# Meeting a helix glutamate: an antibody Fv against a STAS/SEC14 domain

The most distinctive feature of this site is a glutamate on the exposed face of a helix, which both chains of the antibody reach at once. The target is a STAS/SEC14 domain-containing protein from Pseudomonadota, and the binder is an Fv made of VH and VL. Every structure and every outcome described here is computed by a structure prediction model; no assay has measured any of it.

Target: MAHSSIWETDGLYRKFSGDISGYEILQSNIELQGDARFKNIEYVINDFTDVTSHSVEVVHTEAYASTDQIVSHTKHRLKIALVVPQVEMLALAENYCELMKGQLFECDIFRSLEQARSWLER

Starting design, VH and VL: VH: QVQLVESGGGSVQPGRSLRLSCEASGFTFSDSLMHWVRQPPGKGLEWVSSILDSGSKTAYADSVKGRFTISRDNARNSLYLQMNSLRLEDTAFYYCAKGADPNVNSYAGLNYWGQGTLVTVSS VL: QSVLTQPPSASGTPGQRVTISCSGSSSNIEYMGFYWYQQLPGTAPKLLIYRSDKRASGVPDRFSGSRSGTSASLAISGLRSEDEADYYCAALEDPSTNARVFGTGTKVTVL

Here is the predicted structure of the unmutated complex.
Amino acid sequence: MAHSSIWETDGLYRKFSGDISGYEILQSNIELQGDARFKNIEYVINDFTDVTSHSVEVVHTEAYASTDQIVSHTKHRLKIALVVPQVEMLALAENYCELMKGQLFECDIFRSLEQARSWLER
Amino acid sequence: QVQLVESGGGSVQPGRSLRLSCEASGFTFSDSLMHWVRQPPGKGLEWVSSILDSGSKTAYADSVKGRFTISRDNARNSLYLQMNSLRLEDTAFYYCAKGADPNVNSYAGLNYWGQGTLVTVSS
Amino acid sequence: QSVLTQPPSASGTPGQRVTISCSGSSSNIEYMGFYWYQQLPGTAPKLLIYRSDKRASGVPDRFSGSRSGTSASLAISGLRSEDEADYYCAALEDPSTNARVFGTGTKVTVL
């Protein structure tokens, strides 16, 4: 398991580490969306700081965006913060946020956890 | 204040070489993705090359691949472009550019540009 | 080799709205953010819009960007004489090759 989840008062903090795959992220998203607490949170932080390698491709970011778009129709507003310090992952993060434009889920990209928490006001 | 200052431009004959330099200040150079972009006089912008913050990965436009080499010296806050086997179509202003500062989170954006240095290739 | 095609020119009178299109030919561009640059005569380009619809620091809100598929649009509302410049769109062509592309450029004239 190359990620961990910590439920906070109003949100979720997920930290990915080591070598991650597009399937691992998709599976984690499915588990999150099925959790009873999900509809009550206001934000998710996806922290990729400790990721050393990955096999994520555009087809995976399309899957994440498609499933998140479906879930957003629950009228649940959600802020999604992507913490991506690695330059080589920024293009995929940018792709995901571009696909999410115009949805109830608001997405943005940060180079540090501190910047993400400032944006969330948490 | 971010500053990028290009140098090393000039007039050369086809087949010769030039080395461009870009001196950077006002930011942490070793944390930045750096780029070369050119513009032939009176024409549009053309991306030439990019280099990661560590220098471990580079990318080149097809038009310069195999002839140009981007490099950086993080201890000297300097970016370089070695241009070999120059052709007439390489005549352009060459700009040094850097991506967003930490508060502008984009991969492809070029927030800061130098003033450019002119390279003229002519017989 | 991807191309971002722009109209070569656009014009308007002061106060009007001018829209510049940017059309991509590659499916990879469909999923990437678009960038817009203004180049005043004799100067280096200036970033106006990043990630399709976000204004760079210090850019007036009369500049706005949008996208639809592999196409993007820059709008200048309340056109002013100082907006007379060349405008370029740009995008990341292919994340795997890290290749970038600039649009063909549009000269905006204020009549």

Numbering simply runs along each chain, so it does not match antibody schemes. The glutamate is target E94. In the starting model, VL Y35 hydrogen-bonds to it, VL R51 packs against it, and VH Y107 reaches it through a backbone hydrogen bond. On one side lies a greasy strip, target V87, L90 and A91, covered by the Y107 ring. On the other lies a charged edge: target E98 pairs with VL R67, K101 with VL D53, and D108 with VL R51. VH N105 holds the strand residue I109. This design is the first baseline.

## The charged edge under CDR-L1 and CDR-L2

The first mutant carries VL Y35->P in CDR-L1 and VL R51->D in CDR-L2. Predicted binding deteriorates sharply versus the baseline, and the model no longer settles on a reliable pose. Y35 had hydrogen-bonded to target E94, while R51 packed on E94 and I109 and formed a salt bridge with D108. A likely factor is charge: aspartate puts a negative group where the target is already acidic. The baseline stays.

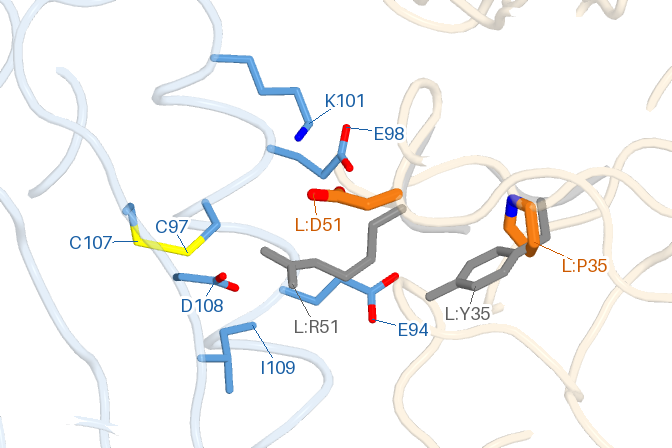
The baseline side chains are gray, the new VL D51 and P35 orange, and target residues including E94, D108 and I109 blue, with the mutant laid onto the earlier pose. Each close-up shows one of several predicted models, with close polar atoms joined by dashes; the text goes by what most predictions agree on, which may be fewer bonds.

The next mutant combines two CDR-L2 substitutions, VL R51->G and VL S52->N. Checked in silico, the pair looks like a severe binder downgrade, again without a dependable pose. R51 had supplied the salt bridge to target D108, and S52 a hydrogen bond to E98. Glycine has no side chain to carry a charge, which probably matters here, though the S52 change may contribute. The baseline is unchanged.

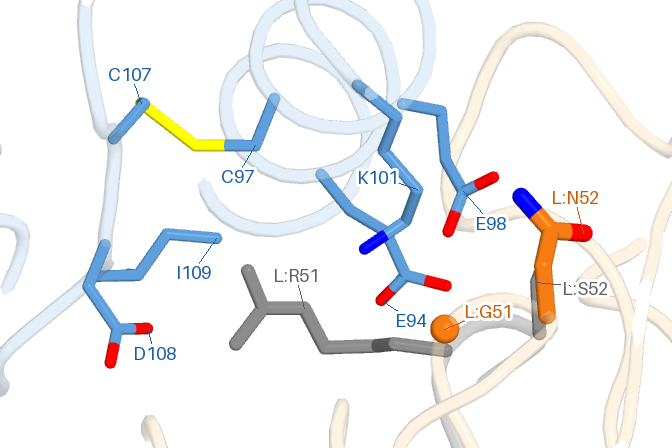
VL R51->G and S52->N are shown near target E94, E98 and D108, with the mutant laid onto the earlier pose.

VL Y31->S in CDR-L1 is then paired with VL D53->H in CDR-L2. With both applied, contact with the target should weaken greatly, and no trustworthy pose emerges. In the baseline, the Y31 ring packs on target L99 and D53 forms a salt bridge with K101. Histidine cannot offer lysine the negative partner that aspartate does, a plausible reason for part of the loss. The baseline remains in place.

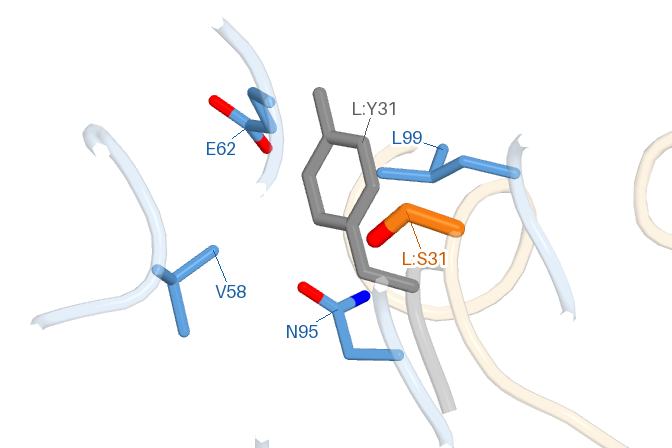
VL Y31->S is shown with target V58, E62, N95 and L99.

Another mutant joins VH L33->A in CDR-H1 to VL Y35->K in CDR-L1. Per the model, the pair probably impairs recognition of the target badly, and the pose is once more unreliable. L33 makes only slight contact with target V87, whereas Y35 hydrogen-bonds to E94. Lysine might seem a natural partner for a glutamate, so the old contacts alone do not explain the size of the drop. The baseline holds.

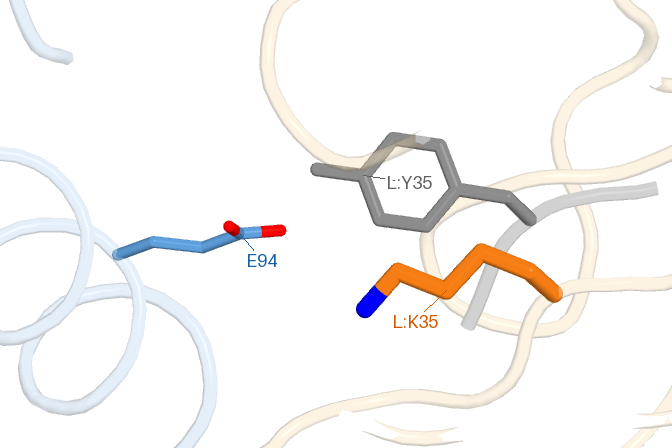
VL Y35->K is shown beside target E94.

## Where CDR-H3 and CDR-L1 meet the helix

Here VH Y107->F in CDR-H3 is combined with VL Y31->G in CDR-L1. With both introduced, the predicted complex is much tighter than the baseline. Y107 had packed on target V87, L90 and A91 and made a backbone hydrogen bond to E94; F107 packs on L90 and I109 instead. Y31 gives up its packing on L99, and G31 makes a backbone hydrogen bond to N95. Nearby, the G33 backbone now hydrogen-bonds to E94 and Y35 packs on E94 as well, while VH N105 lets go of I109 and VL S52 of E98. Phenylalanine, lacking the hydroxyl, may suit the nonpolar L90 and I109 better, but neither substitution can be credited alone. This mutant becomes the baseline.

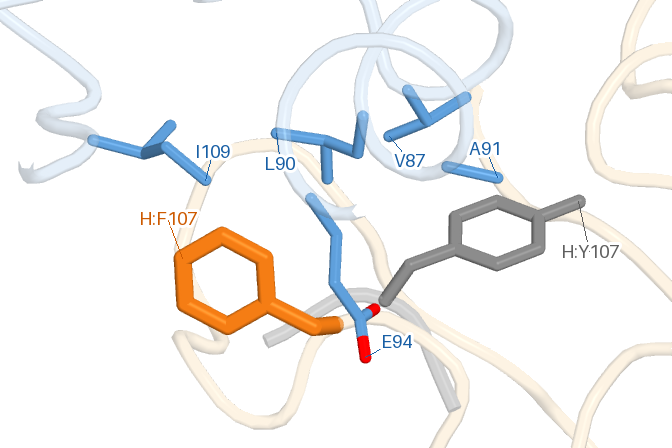
VH Y107->F is shown with target V87, L90, A91, E94 and I109.

On this new baseline, VL G33->S in CDR-L1 is tried with VL N98->H in CDR-L3. Predicted binding deteriorates, by a moderate margin. G33 had a backbone hydrogen bond to target E94; S33 also hydrogen-bonds to E94 and packs on it. Residue 98 grazes A91 before and after. The local contacts therefore look no poorer, and the only loss listed nearby is M32's packing on N95, which may or may not account for the result. The baseline is kept.

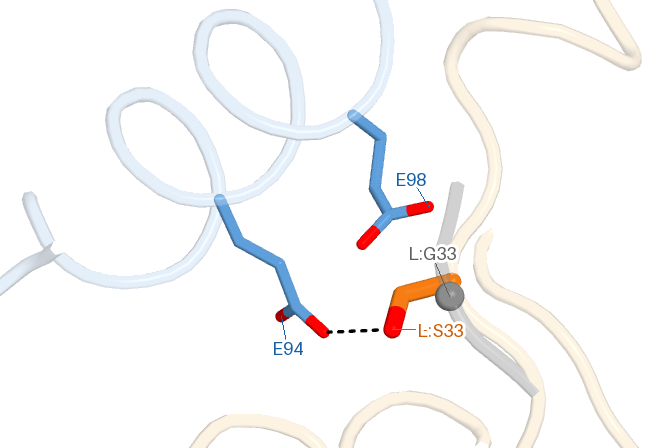
VL G33->S is shown with target E94 and E98.

VH V104->Y in CDR-H3 comes next, together with VL Y35->K. In silico, this looks like a large binder downgrade. V104 had a backbone hydrogen bond to target R111, and Y104 has no lasting contact with the target. K35 replaces tyrosine's hydrogen bond and packing with a salt bridge to E94. The backbone hydrogen bonds from VH D101 to R111 and from VL G33 to E94 also vanish, though S52 regains E98 and D53 pairs with K101. A new salt bridge evidently does not guarantee a better prediction; which substitution does the harm is unclear. The baseline stands.

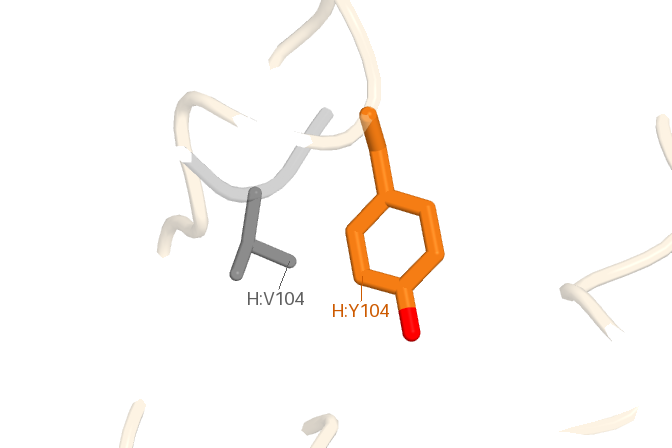
VH V104->Y is shown with no target residue close enough to draw, the old binder being laid onto the new pose.

The next mutant has VL G31->S in CDR-L1 and VL R51->Q in CDR-L2. With both applied, predicted contact with the target should weaken substantially. S31 keeps the backbone hydrogen bond to target N95 and adds packing on L99. Q51 still packs on E94 and gains a backbone hydrogen bond to K101, but the salt bridge to D108 is gone. Glutamine is neutral, so it cannot balance that acid, which may explain much of the loss. The baseline does not move.

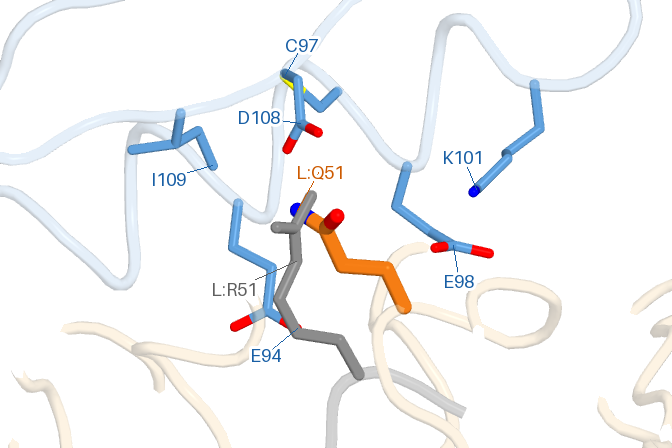
VL R51->Q is shown with target E94, E98, K101, D108 and I109.

## The V87 end and the N95 side

VH D31->I in CDR-H1 is joined by VH A100->S in CDR-H3. Per the model, the pair probably impairs recognition of the target strongly. Both positions touch target V87 only lightly, A100 also grazing L90, and neither contact changes. The differences lie elsewhere: F107 no longer packs on L90, D53 leaves V87, and D101 loses its backbone hydrogen bond to R111, while S106 packs on I109 and F110. The contacts at the two sites do not explain the result. The baseline is retained.

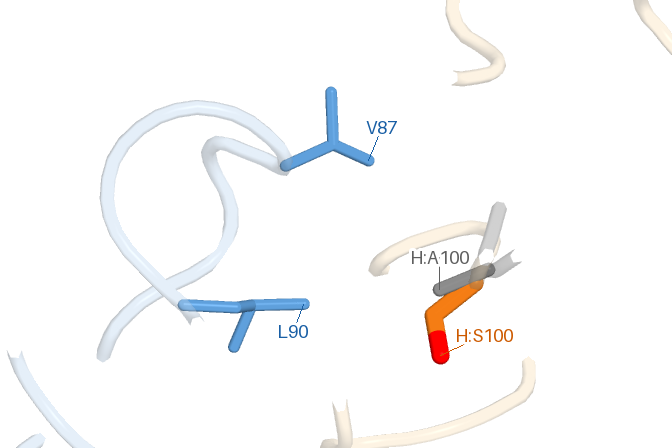
VH A100->S is shown with target V87 and L90.

Attention shifts to VL M32->H in CDR-L1 with VL N98->M in CDR-L3. With both introduced, the predicted complex is weaker, by a moderate margin. M32 packs on target N95, but H32 only brushes N95 and E98, and M98 loses even the faint touch N98 had on A91. VH N105 regains I109, while F107 trades I109 for A91. Histidine is more polar than methionine and may pack less well here, though its partner substitution clouds the reading. The baseline persists.

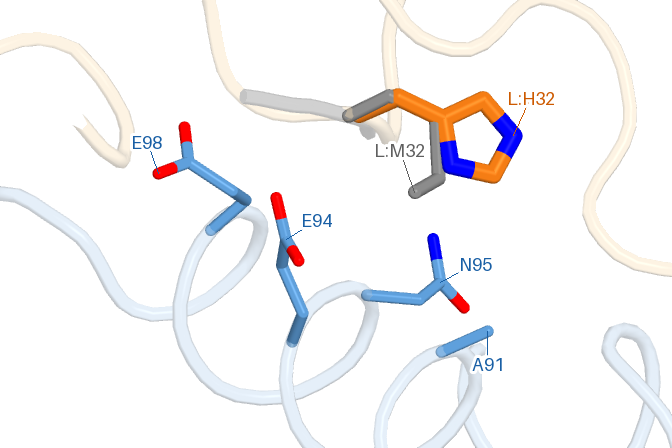
VL M32->H is shown with target A91, E94, N95 and E98.

VH F107->M in CDR-H3 and VL Y35->F in CDR-L1 alter both residues nearest E94. Predicted binding deteriorates sharply versus the baseline. F107 had packed on target L90 and I109; M107 merely grazes E94. Y35 had hydrogen-bonded to and packed on E94; F35 scarcely meets it. Without a hydroxyl, phenylalanine cannot make that side-chain hydrogen bond, one probable cause among two changes. The baseline is still the same.

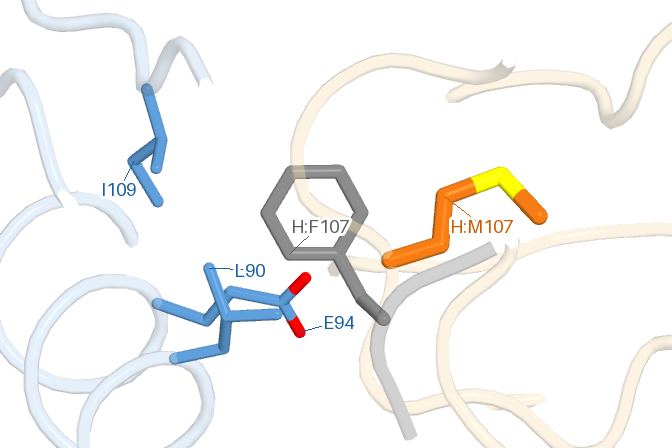
VH F107->M is shown with target L90, E94 and I109.

## The greasy strip and the D108 corner

VH A108->L in CDR-H3 is paired with VL K54->R in CDR-L2. Checked in silico, this looks like a clear binder upgrade. A108 had only a slight contact with target E94, whereas L108 packs on L90 and A91. K54 had no stable partner, and R54 forms a salt bridge with D108. F107 also packs on E94, and VL D53 pairs with K101, although the G33 backbone gives up its hydrogen bond to E94. Leucine's larger nonpolar side chain plausibly suits the greasy strip, but the arginine may matter as much. This mutant is the new baseline.

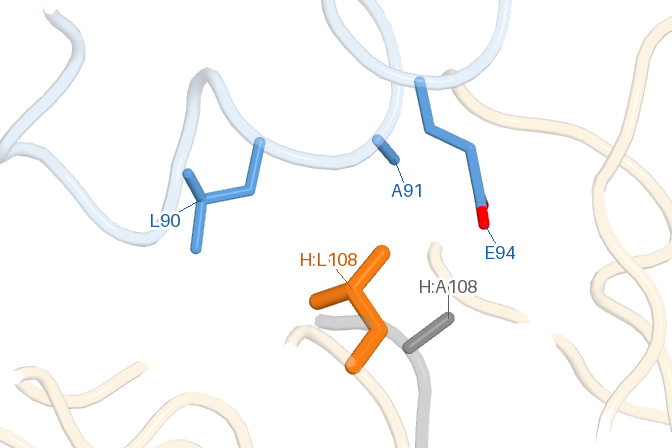
VH A108->L is shown with target L90, A91 and E94.

VL G33->S and VL N98->H now return together on this baseline. With both applied, predicted contact with the target should persist essentially unchanged. G33 had only grazed target E94 and E98; S33 hydrogen-bonds to E94 and packs on E98, and H98 packs on E88. VH K57 adds a salt bridge to E88. These extra contacts bring no predicted gain, and the contacts do not say why. The baseline is not replaced.

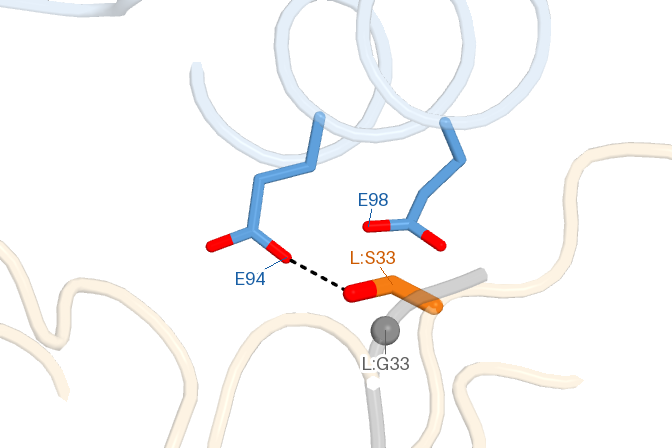
VL G33->S is shown with target E94 and E98 in the later baseline.

VH D31->E in CDR-H1 is combined with VL S96->L in CDR-L3. Per the model, the pair probably leaves recognition of the target intact, neither better nor worse. E31 touches target V87 as lightly as D31 did. S96 had brushed V58, while L96 packs on E57 and L92. Perhaps leucine gains little because one of its new neighbors is a charged glutamate. The baseline carries through.

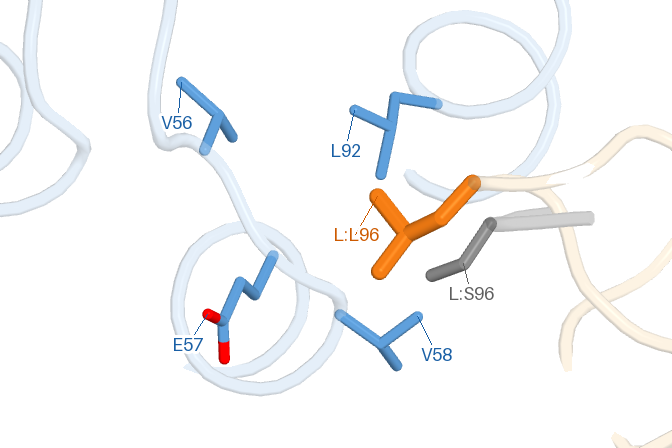
VL S96->L is shown with target V56, E57, V58 and L92.

The overall best is therefore the mutant with VH A108->L and VL K54->R, built on VH Y107->F and VL Y31->G. It is predicted to bind far better than the starting design, with a confident modelled interface.

Best design, VH and VL: VH: QVQLVESGGGSVQPGRSLRLSCEASGFTFSDSLMHWVRQPPGKGLEWVSSILDSGSKTAYADSVKGRFTISRDNARNSLYLQMNSLRLEDTAFYYCAKGADPNVNSFLGLNYWGQGTLVTVSS VL: QSVLTQPPSASGTPGQRVTISCSGSSSNIEGMGFYWYQQLPGTAPKLLIYRSDRRASGVPDRFSGSRSGTSASLAISGLRSEDEADYYCAALEDPSTNARVFGTGTKVTVL

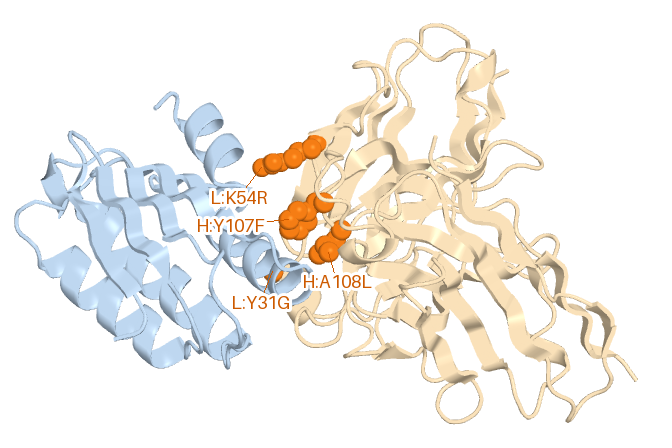
The whole final complex has the target in pale blue, the binder in pale orange, and the side chains that differ from the start as orange spheres.

## What this target wants from a binder

The predictions favor a nonpolar CDR-H3 tip over target L90, A91 and I109: an aromatic F107 and a leucine at 108 in VH. Methionine at 107 appears in a much weaker mutant, though alongside another change.

Against E94, they favor tyrosine at VL 35, which both packs and hydrogen-bonds. Proline, lysine and phenylalanine there all occur in heavily losing mutants, never alone. Beside D108, they favor positive charge: R51 is the steadiest lesson, since aspartate, glycine and glutamine all accompany large losses, and R54 adds a second salt bridge. VL D53 suits K101, and R67 suits E98.

Glycine at VL 31 and methionine at VL 32 look favorable near N95, with less certainty. VL 33, 96 and 98 seem more forgiving, depending on the background. What to avoid is acid or lost charge facing D108, and trusting a new contact on its own: several mutants gain contacts without any predicted benefit.